# Side-chain replacements in a minibinder against a RelE/StbE family toxin

The target is a bacterial type II toxin-antitoxin system mRNA interferase toxin of the RelE/StbE family.

Target sequence: MLRIIFKTAMGSWQLKMAKTFKEILEDLKKADKKRYKKLVEKLELFTKELLEALEKGKPVSKKYRLHQLQNFRYKGILYPDAYDAHLGGDTLLIFLIDKSSKTVIYLFLGSHSELFK

Starting minibinder: MIVILPAPREDPEEVVKRWARRRYGPDALVFVFIDENGRAVVYVLDDKGRERQIRLRVRFVERRQ

Modelled complex:
Amino acid sequence: MLRIIFKTAMGSWQLKMAKTFKEILEDLKKADKKRYKKLVEKLELFTKELLEALEKGKPVSKKYRLHQLQNFRYKGILYPDAYDAHLGGDTLLIFLIDKSSKTVIYLFLGSHSELFK
Amino acid sequence: MIVILPAPREDPEEVVKRWARRRYGPDALVFVFIDENGRAVVYVLDDKGRERQIRLRVRFVERRQ
Repeated sequence: MLRIIFKTAMGSWQLKMAKTFKEILEDLKKADKKRYKKLVEKLELFTKELLEALEKGKPVSKKYRLHQLQNFRYKGILYPDAYDAHLGGDTLLIFLIDKSSKTVIYLFLGSHSELFK
Repeated sequence: MIVILPAPREDPEEVVKRWARRRYGPDALVFVFIDENGRAVVYVLDDKGRERQIRLRVRFVERRQ
């Protein structure tokens, strides 16, 4: 009778969000709740796949075009090891992967023009 | 310890997300990770911008008599 539908993300990987990331989400929620809800849905899907992929040592779906950025700068600050994922609709997610603490840190969301000025 | 008891045909992740949004706000960002033993970690960014990590159990009722 008991049926266990199982996906493990309780291994060793965790997620944190930078203050800047939370501010971007809150600003979007206030400005455009419809767009915010769509983005939340995409974030939830990507995050599940990313953490499972890191736990299992596998790539995420190619649709996200996940890649490491070279010397990404945002408002004067250098993020030398940041990653970029495409969530759809010209929305990019910029994040860090800290393998020593097994932590993903979400930094920024925005369009290509917003993030790469 | 929080225990969540989905109905037999429900998706356990959706049940946990619904529980989290009821508790922390309908617009909360919710990530749910459930292991093979029903242990769950739920990461929530609530409606006030605060992060929460909740550990809980997901189980079906073993028998109904």

All structures and binding changes are computed rather than measured, and reflect how a structure prediction model rates each variant's interface.

## Step 1: P6->V + E13->D + Y43->K + K48->R

The starting binder has no reliable placement, so these residues have no assignable contacts. The set is predicted to strengthen binding greatly and becomes the running best. Binder D13, in the helix, forms a salt bridge with target K48, while K43, in strand 3, packs against target L15 and hydrogen-bonds to its backbone. V6 and R48 make no consistent contact. The new polar pairings may anchor the binder, but no replacement is isolated.

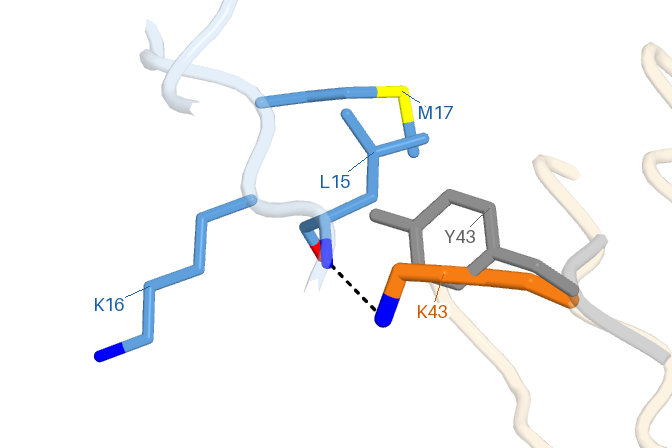
Y43->K beside target L15, K16 and M17, with the old side chain gray, the new one orange and target residues blue. Only one of the repeated predictions is pictured each time, with dashes for its possible hydrogen bonds; a bond that most other predictions lack is treated as absent in the text.

## Step 2: R9->Y + D27->E + E51->Q + F60->K

Binder loop residue D27 forms salt bridges with target K33 and K37 and a backbone hydrogen bond to Y36. Binder E51, in strand 4, pairs with target K22 and packs against M17; R9 and F60 have no stable partners. The variant is predicted to bind much worse and cannot be placed reliably. Lengthening one carboxylate side chain and neutralizing the other may disturb both lysine sites.

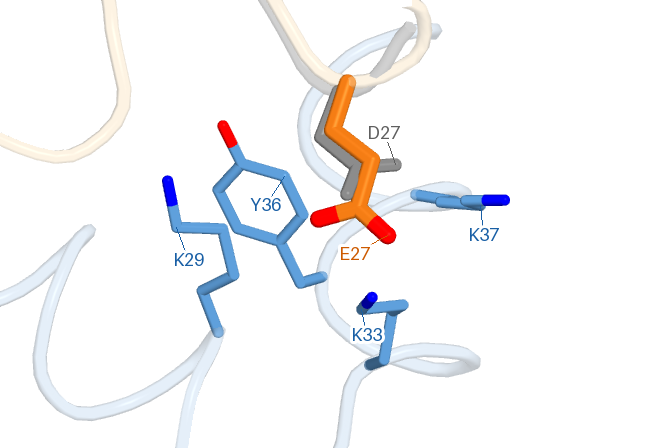
D27->E overlaid on the earlier pose, near target K33, Y36 and K37.

## Step 3: K17->E + D27->E + A28->V + I34->M

Binder K17, in the helix, forms a salt bridge with target E44, and D27 pairs with target K33 and K37. Binder A28 and I34 only graze the target. This set is predicted to impair binding severely, leaving the pose uncertain. Repulsion between the new E17 and target E44 is one plausible cause.

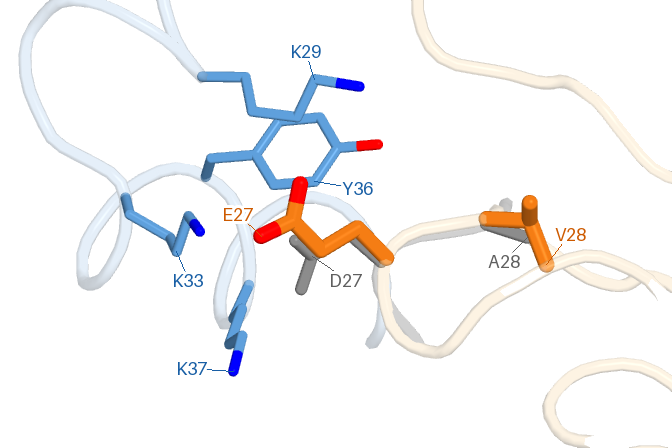
D27->E + A28->V overlaid on the earlier pose, near target K33, Y36 and K37.

## Step 4: I34->E

Binder I34, in strand 2, lightly brushes target K7, T8 and A9. The variant is a poorer predicted binder and is dropped. Binder E34, V32 and A40 now pack against target F6, while binder K17 loses its packing on target E44. The shift may trade a useful contact for a poor match between carboxylate and aromatic ring.

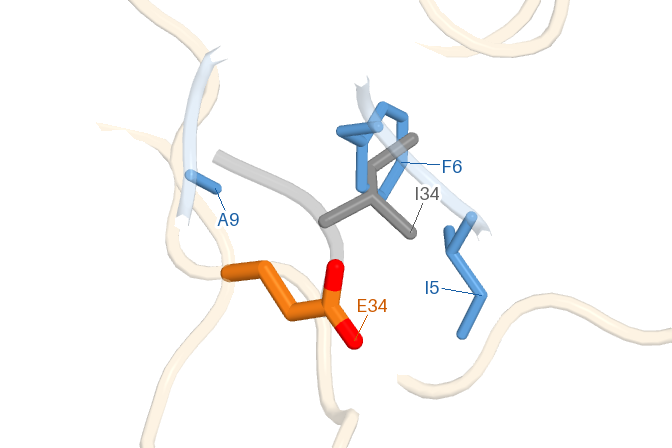
I34->E near target I5, F6 and A9, with the old binder overlaid on the new pose.

## Step 5: F33->Q + N37->E + I54->V

Binder F33, in strand 2, packs against target M10 and L51; N37 and I54 lack consistent contacts. The set is predicted to improve binding and becomes the running best. Q33 still packs on target L51 and hydrogen-bonds to the backbone of target W13. Binder D13, F31 and K43 gain packing on target K48, L43 and M17, respectively. The amide may allow a closer fit, though its contribution is not isolated.

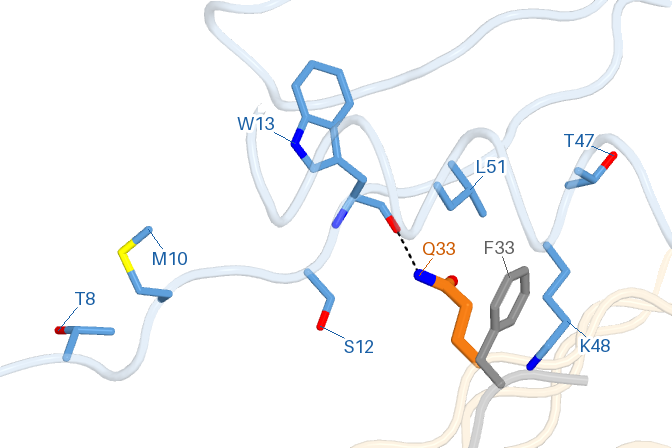
F33->Q among target residues including M10, W13 and L51.

## Step 6: K17->N + R21->N + D27->M + V30->R

The binder's helical K17 and R21 both pair with target E44, to which V30 makes a backbone hydrogen bond. Binder D27 pairs with target K33 and K37. The replacements are predicted to weaken binding sharply, and no dependable pose remains. Removing complementary charges at both sites is a likely explanation.

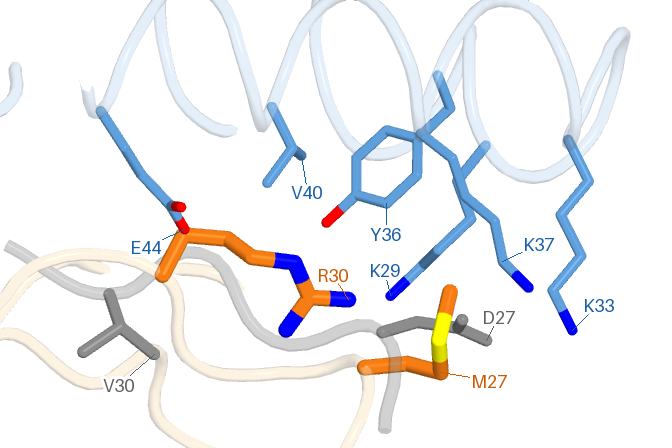
D27->M + V30->R overlaid on the earlier pose, near target K33, K37 and E44.

## Step 7: R21->T + F31->I + Q33->V + L45->Y

Binder F31, in strand 2, rests on target L15, M17, L43, E44 and T47. Binder R21, Q33 and L45 contact target E44, W13 and K22, respectively. The result is a far poorer predicted binder with an unresolved placement. Losing the ring, the charge and the amide together could account for this.

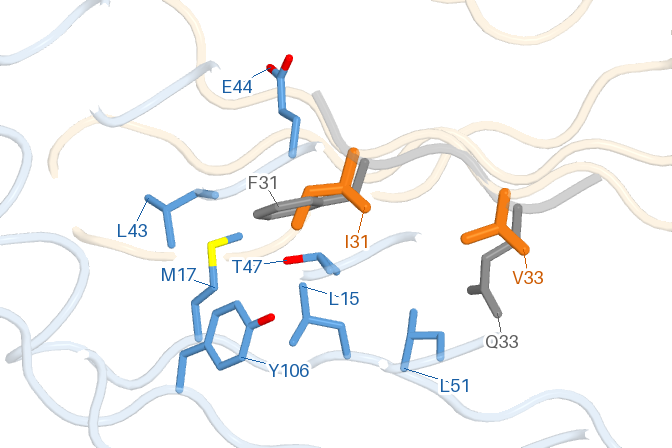
F31->I + Q33->V overlaid on the earlier pose, near target L15, L43, T47 and L51.

## Step 8: L5->D

Binder L5, in strand 1, has no persistent target contact. The variant is predicted to bind better and is carried forward. D5 has no persistent contact either, and binder K43 loses its packing on target L15. The contacts do not explain the gain.

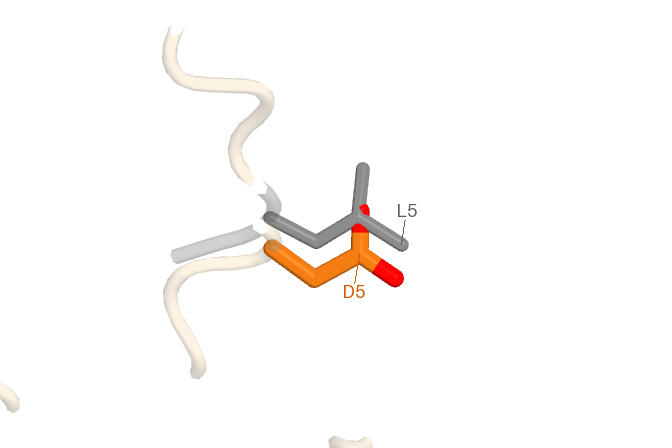
L5->D, with no target residue close enough to be drawn.

## Step 9: D27->L + L29->A + F31->L

Binder L29, in strand 2, packs against target V40, L43 and E44, beside the patch under F31. Binder D27 pairs with target K33 and K37. The set is predicted to impair binding heavily, and the model cannot settle on a pose. Smaller side chains probably underfill the hydrophobic surface, and leucine cannot form the salt bridges.

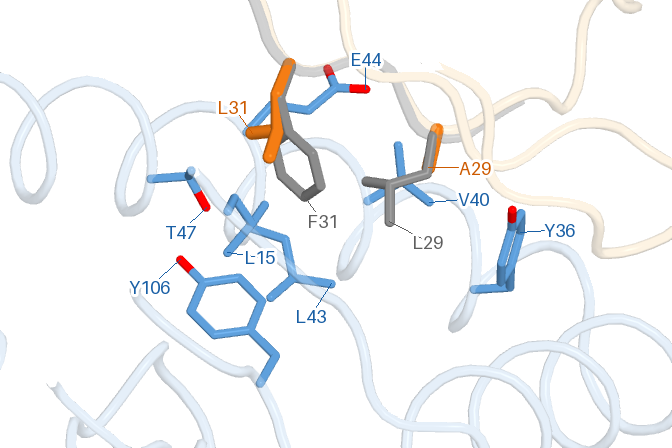
F31->L + L29->A overlaid on the earlier pose, near target L15, V40 and L43.

## Step 10: E51->R

Binder E51 packs on target M17 and forms a salt bridge with K22. This replacement alone is predicted to weaken binding greatly, with no trustworthy pose. Arginine would put a positive charge beside the lysine, which suggests that this site needs an acidic partner.

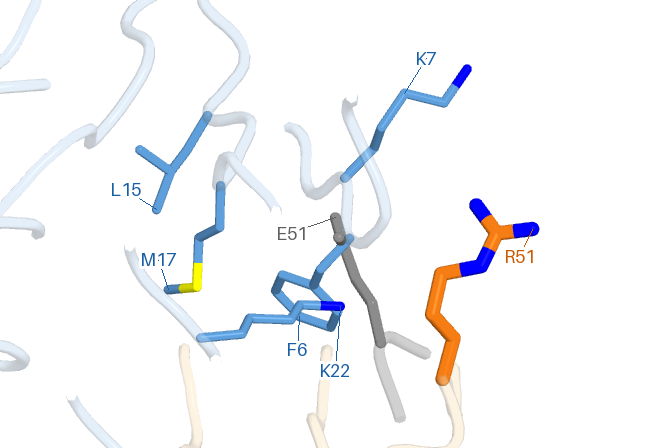
E51->R with target residues including L15, M17 and K22.

## Step 11: D47->E

Binder loop residue D47 makes a backbone hydrogen bond to target K29. The variant is predicted to bind worse and is not kept. E47 preserves both the bond and the charge, so the contacts leave the decline unexplained.

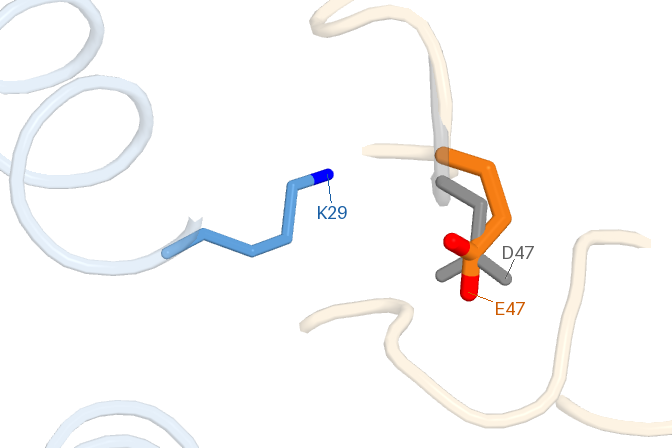
D47->E beside target K29.

## Step 12: K17->E + D35->F + E51->Y

Binder K17 and E51 pair with target E44 and K22, respectively, while D35 skims target M10. The combination is a much poorer predicted binder, without a well-defined pose. Neither salt bridge can form with these side chains, which probably contributes.

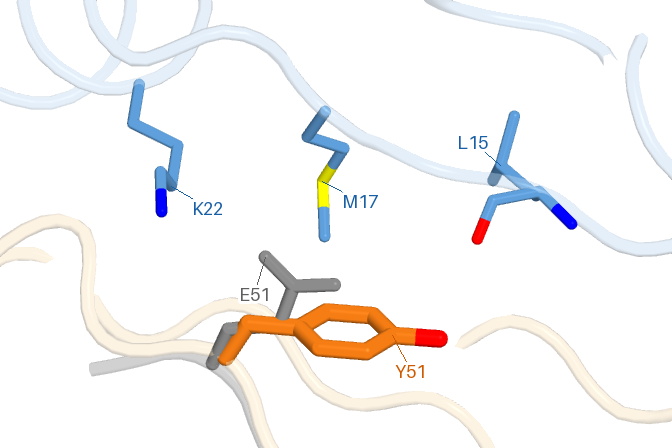
E51->Y overlaid on the earlier pose, near target L15, M17 and K22.

## Step 13: K17->R + V30->K + L45->K

Binder K17 and the V30 backbone engage target E44, and binder L45, in strand 3, packs against target K22 and L25. These replacements are predicted to impair binding severely, and the placement becomes unreliable. Position 17 stays positive, but K45 would bring a like charge toward target K22, and V30->K may unsettle strand 2.

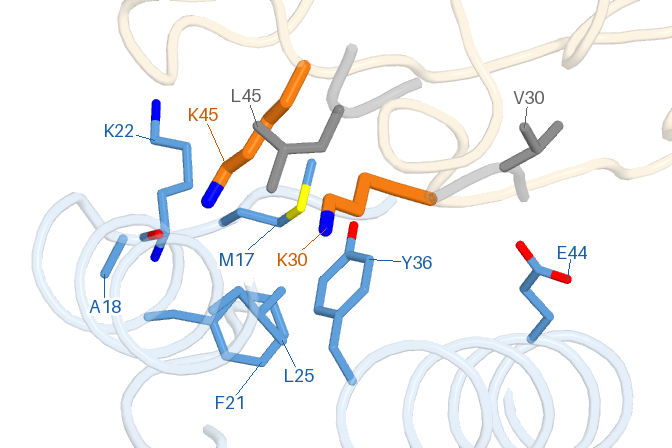
L45->K + V30->K overlaid on the earlier pose, near target K22, L25 and E44.

## Step 14: R21->Y

Binder R21 forms a salt bridge with target E44. Tyrosine here is predicted to weaken binding, so arginine stays. Y21 hydrogen-bonds to the same glutamate, but a neutral donor appears to be an incomplete substitute for a positive charge.

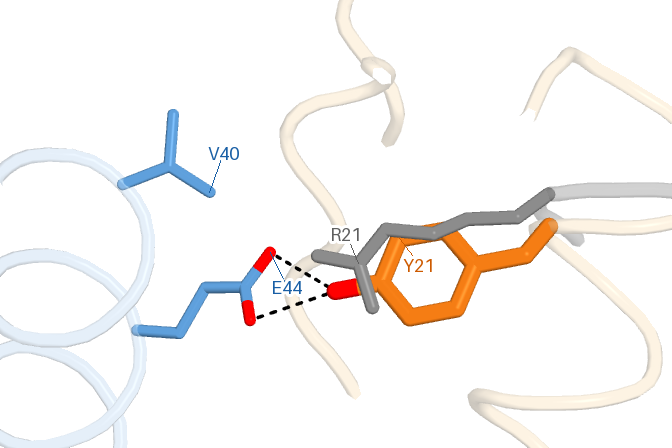
R21->Y near target V40 and E44.

## Step 15: V30->Y + F31->W + V44->W

The binder's V30 backbone bonds to target E44, F31 covers the patch around target L15 and L43, and V44 grazes target M17. The variant is predicted to bind far worse and has no credible placement. The larger aromatic side chains may crowd the interface or the binder's own fold.

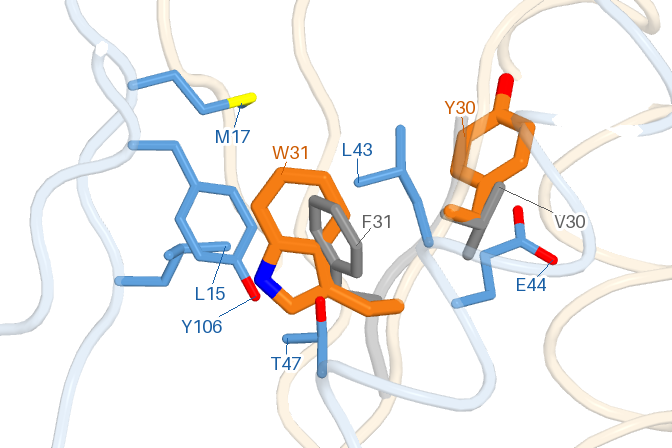
F31->W + V30->Y overlaid on the earlier pose, near target L15, M17, L43 and E44.

## Step 16: R21->E + G49->K + E51->N

Binder R21 pairs with target E44 and E51 with target K22, while G49 lies loosely against target K22 and E26. The set is predicted to weaken binding sharply, leaving the pose undetermined. E21 probably repels target E44, and N51 offers no countercharge to K22.

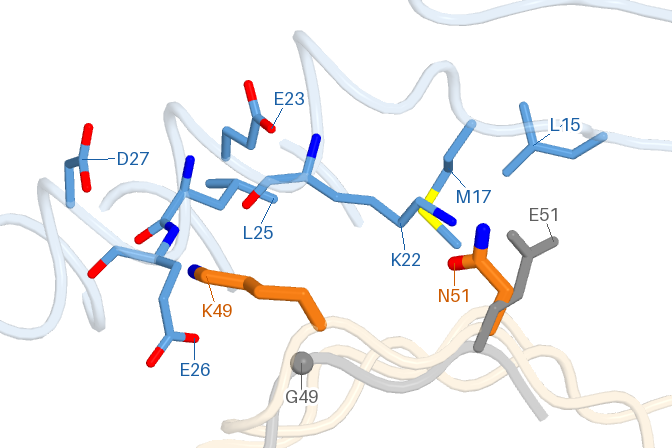
E51->N + G49->K overlaid on the earlier pose, near target M17, K22 and E26.

## Step 17: D13->E + K17->Y + D35->G + K43->N

Binder D13 and K17 pair with target K48 and E44, D35 brushes target M10, and K43 bonds to the target L15 backbone and packs on M17. The variant is a far poorer predicted binder, although it keeps a pose. E13 retains its salt bridge, whereas Y17 packs on target E44 with a hydrogen bond in place of one. G35 loses contact, N43 only grazes target L15, and binder F31 no longer packs on target L43. Losing the long, charged lysines may explain the decline.

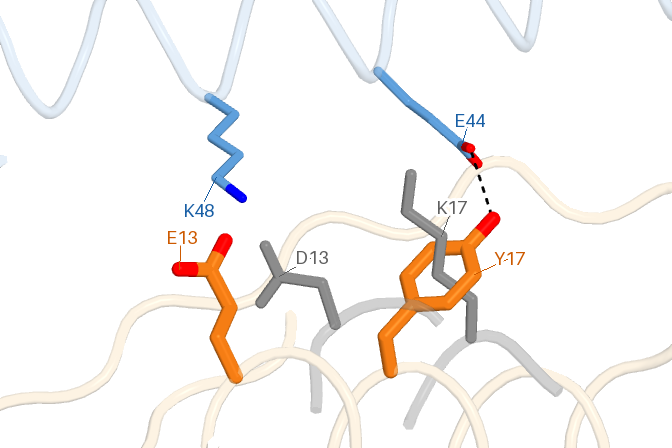
D13->E + K17->Y beside target E44 and K48.

## Step 18: K17->Y + L29->R + F31->P + E51->V

Binder K17 and E51 pair with target E44 and K22, while L29 and F31 cover the surface around target L43. The set is predicted to impair binding greatly, and no reliable pose emerges. Besides removing salt bridges, it puts a charge on a hydrophobic patch and a proline in a strand, either of which could be disruptive.

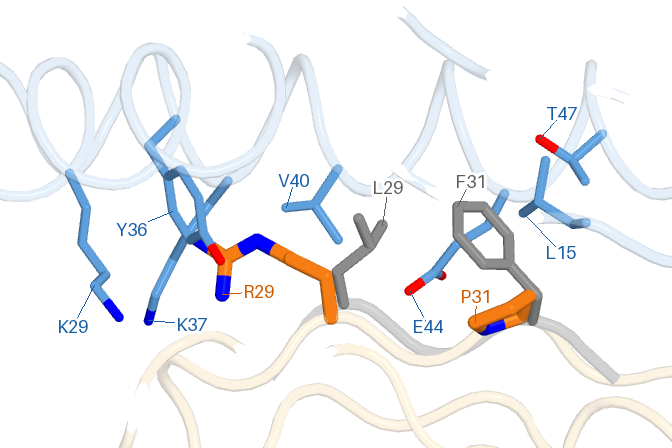
F31->P + L29->R overlaid on the earlier pose, near target L15, V40, E44 and T47.

## Final design and target preferences

The best design overall comes from step 8 and carries L5->D + P6->V + E13->D + F33->Q + N37->E + Y43->K + K48->R + I54->V. It has a confidently modelled interface and is predicted to bind far better than the start.

Final sequence: MIVIDVAPREDPDEVVKRWARRRYGPDALVFVQIDEEGRAVVKVLDDRGRERQVRLRVRFVERRQ

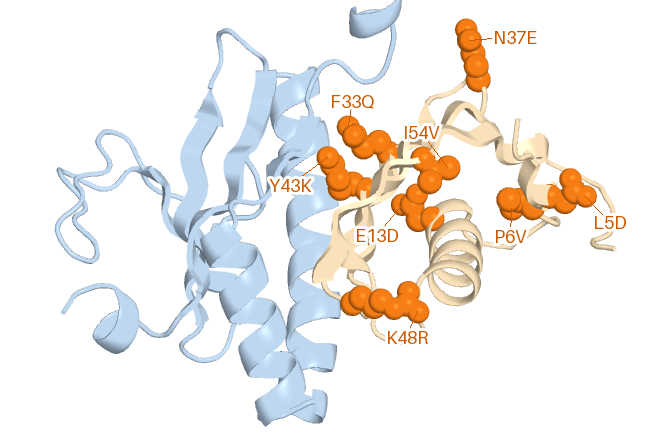
The final complex, with the target pale blue, the binder pale orange and side chains that differ from the start as orange spheres.

The predictions favor a hydrophobic center surrounded by matched charges. Binder L29 and F31 cover target L15, M17, V40 and L43, and binder L45 lies against target K22 and L25. Target E44 takes positive side chains from binder K17 and R21, plus a backbone hydrogen bond from V30. Target K48, K33/K37 and K22 take acidic side chains from binder D13, D27 and E51, respectively. Binder Q33 and K43 supply hydrogen-bonding side chains to the target backbone at W13 and L15, and the binder's D47 loop engages target K29.

Single replacements argue most directly against a positive charge at binder position 51, tyrosine at 21, and glutamate at 34 or 47, and in favor of aspartate at 5. The predictions also disfavor resizing F31, altering D27 or L29, and removing the charge at 17 or 43, though that evidence comes only from combined replacements.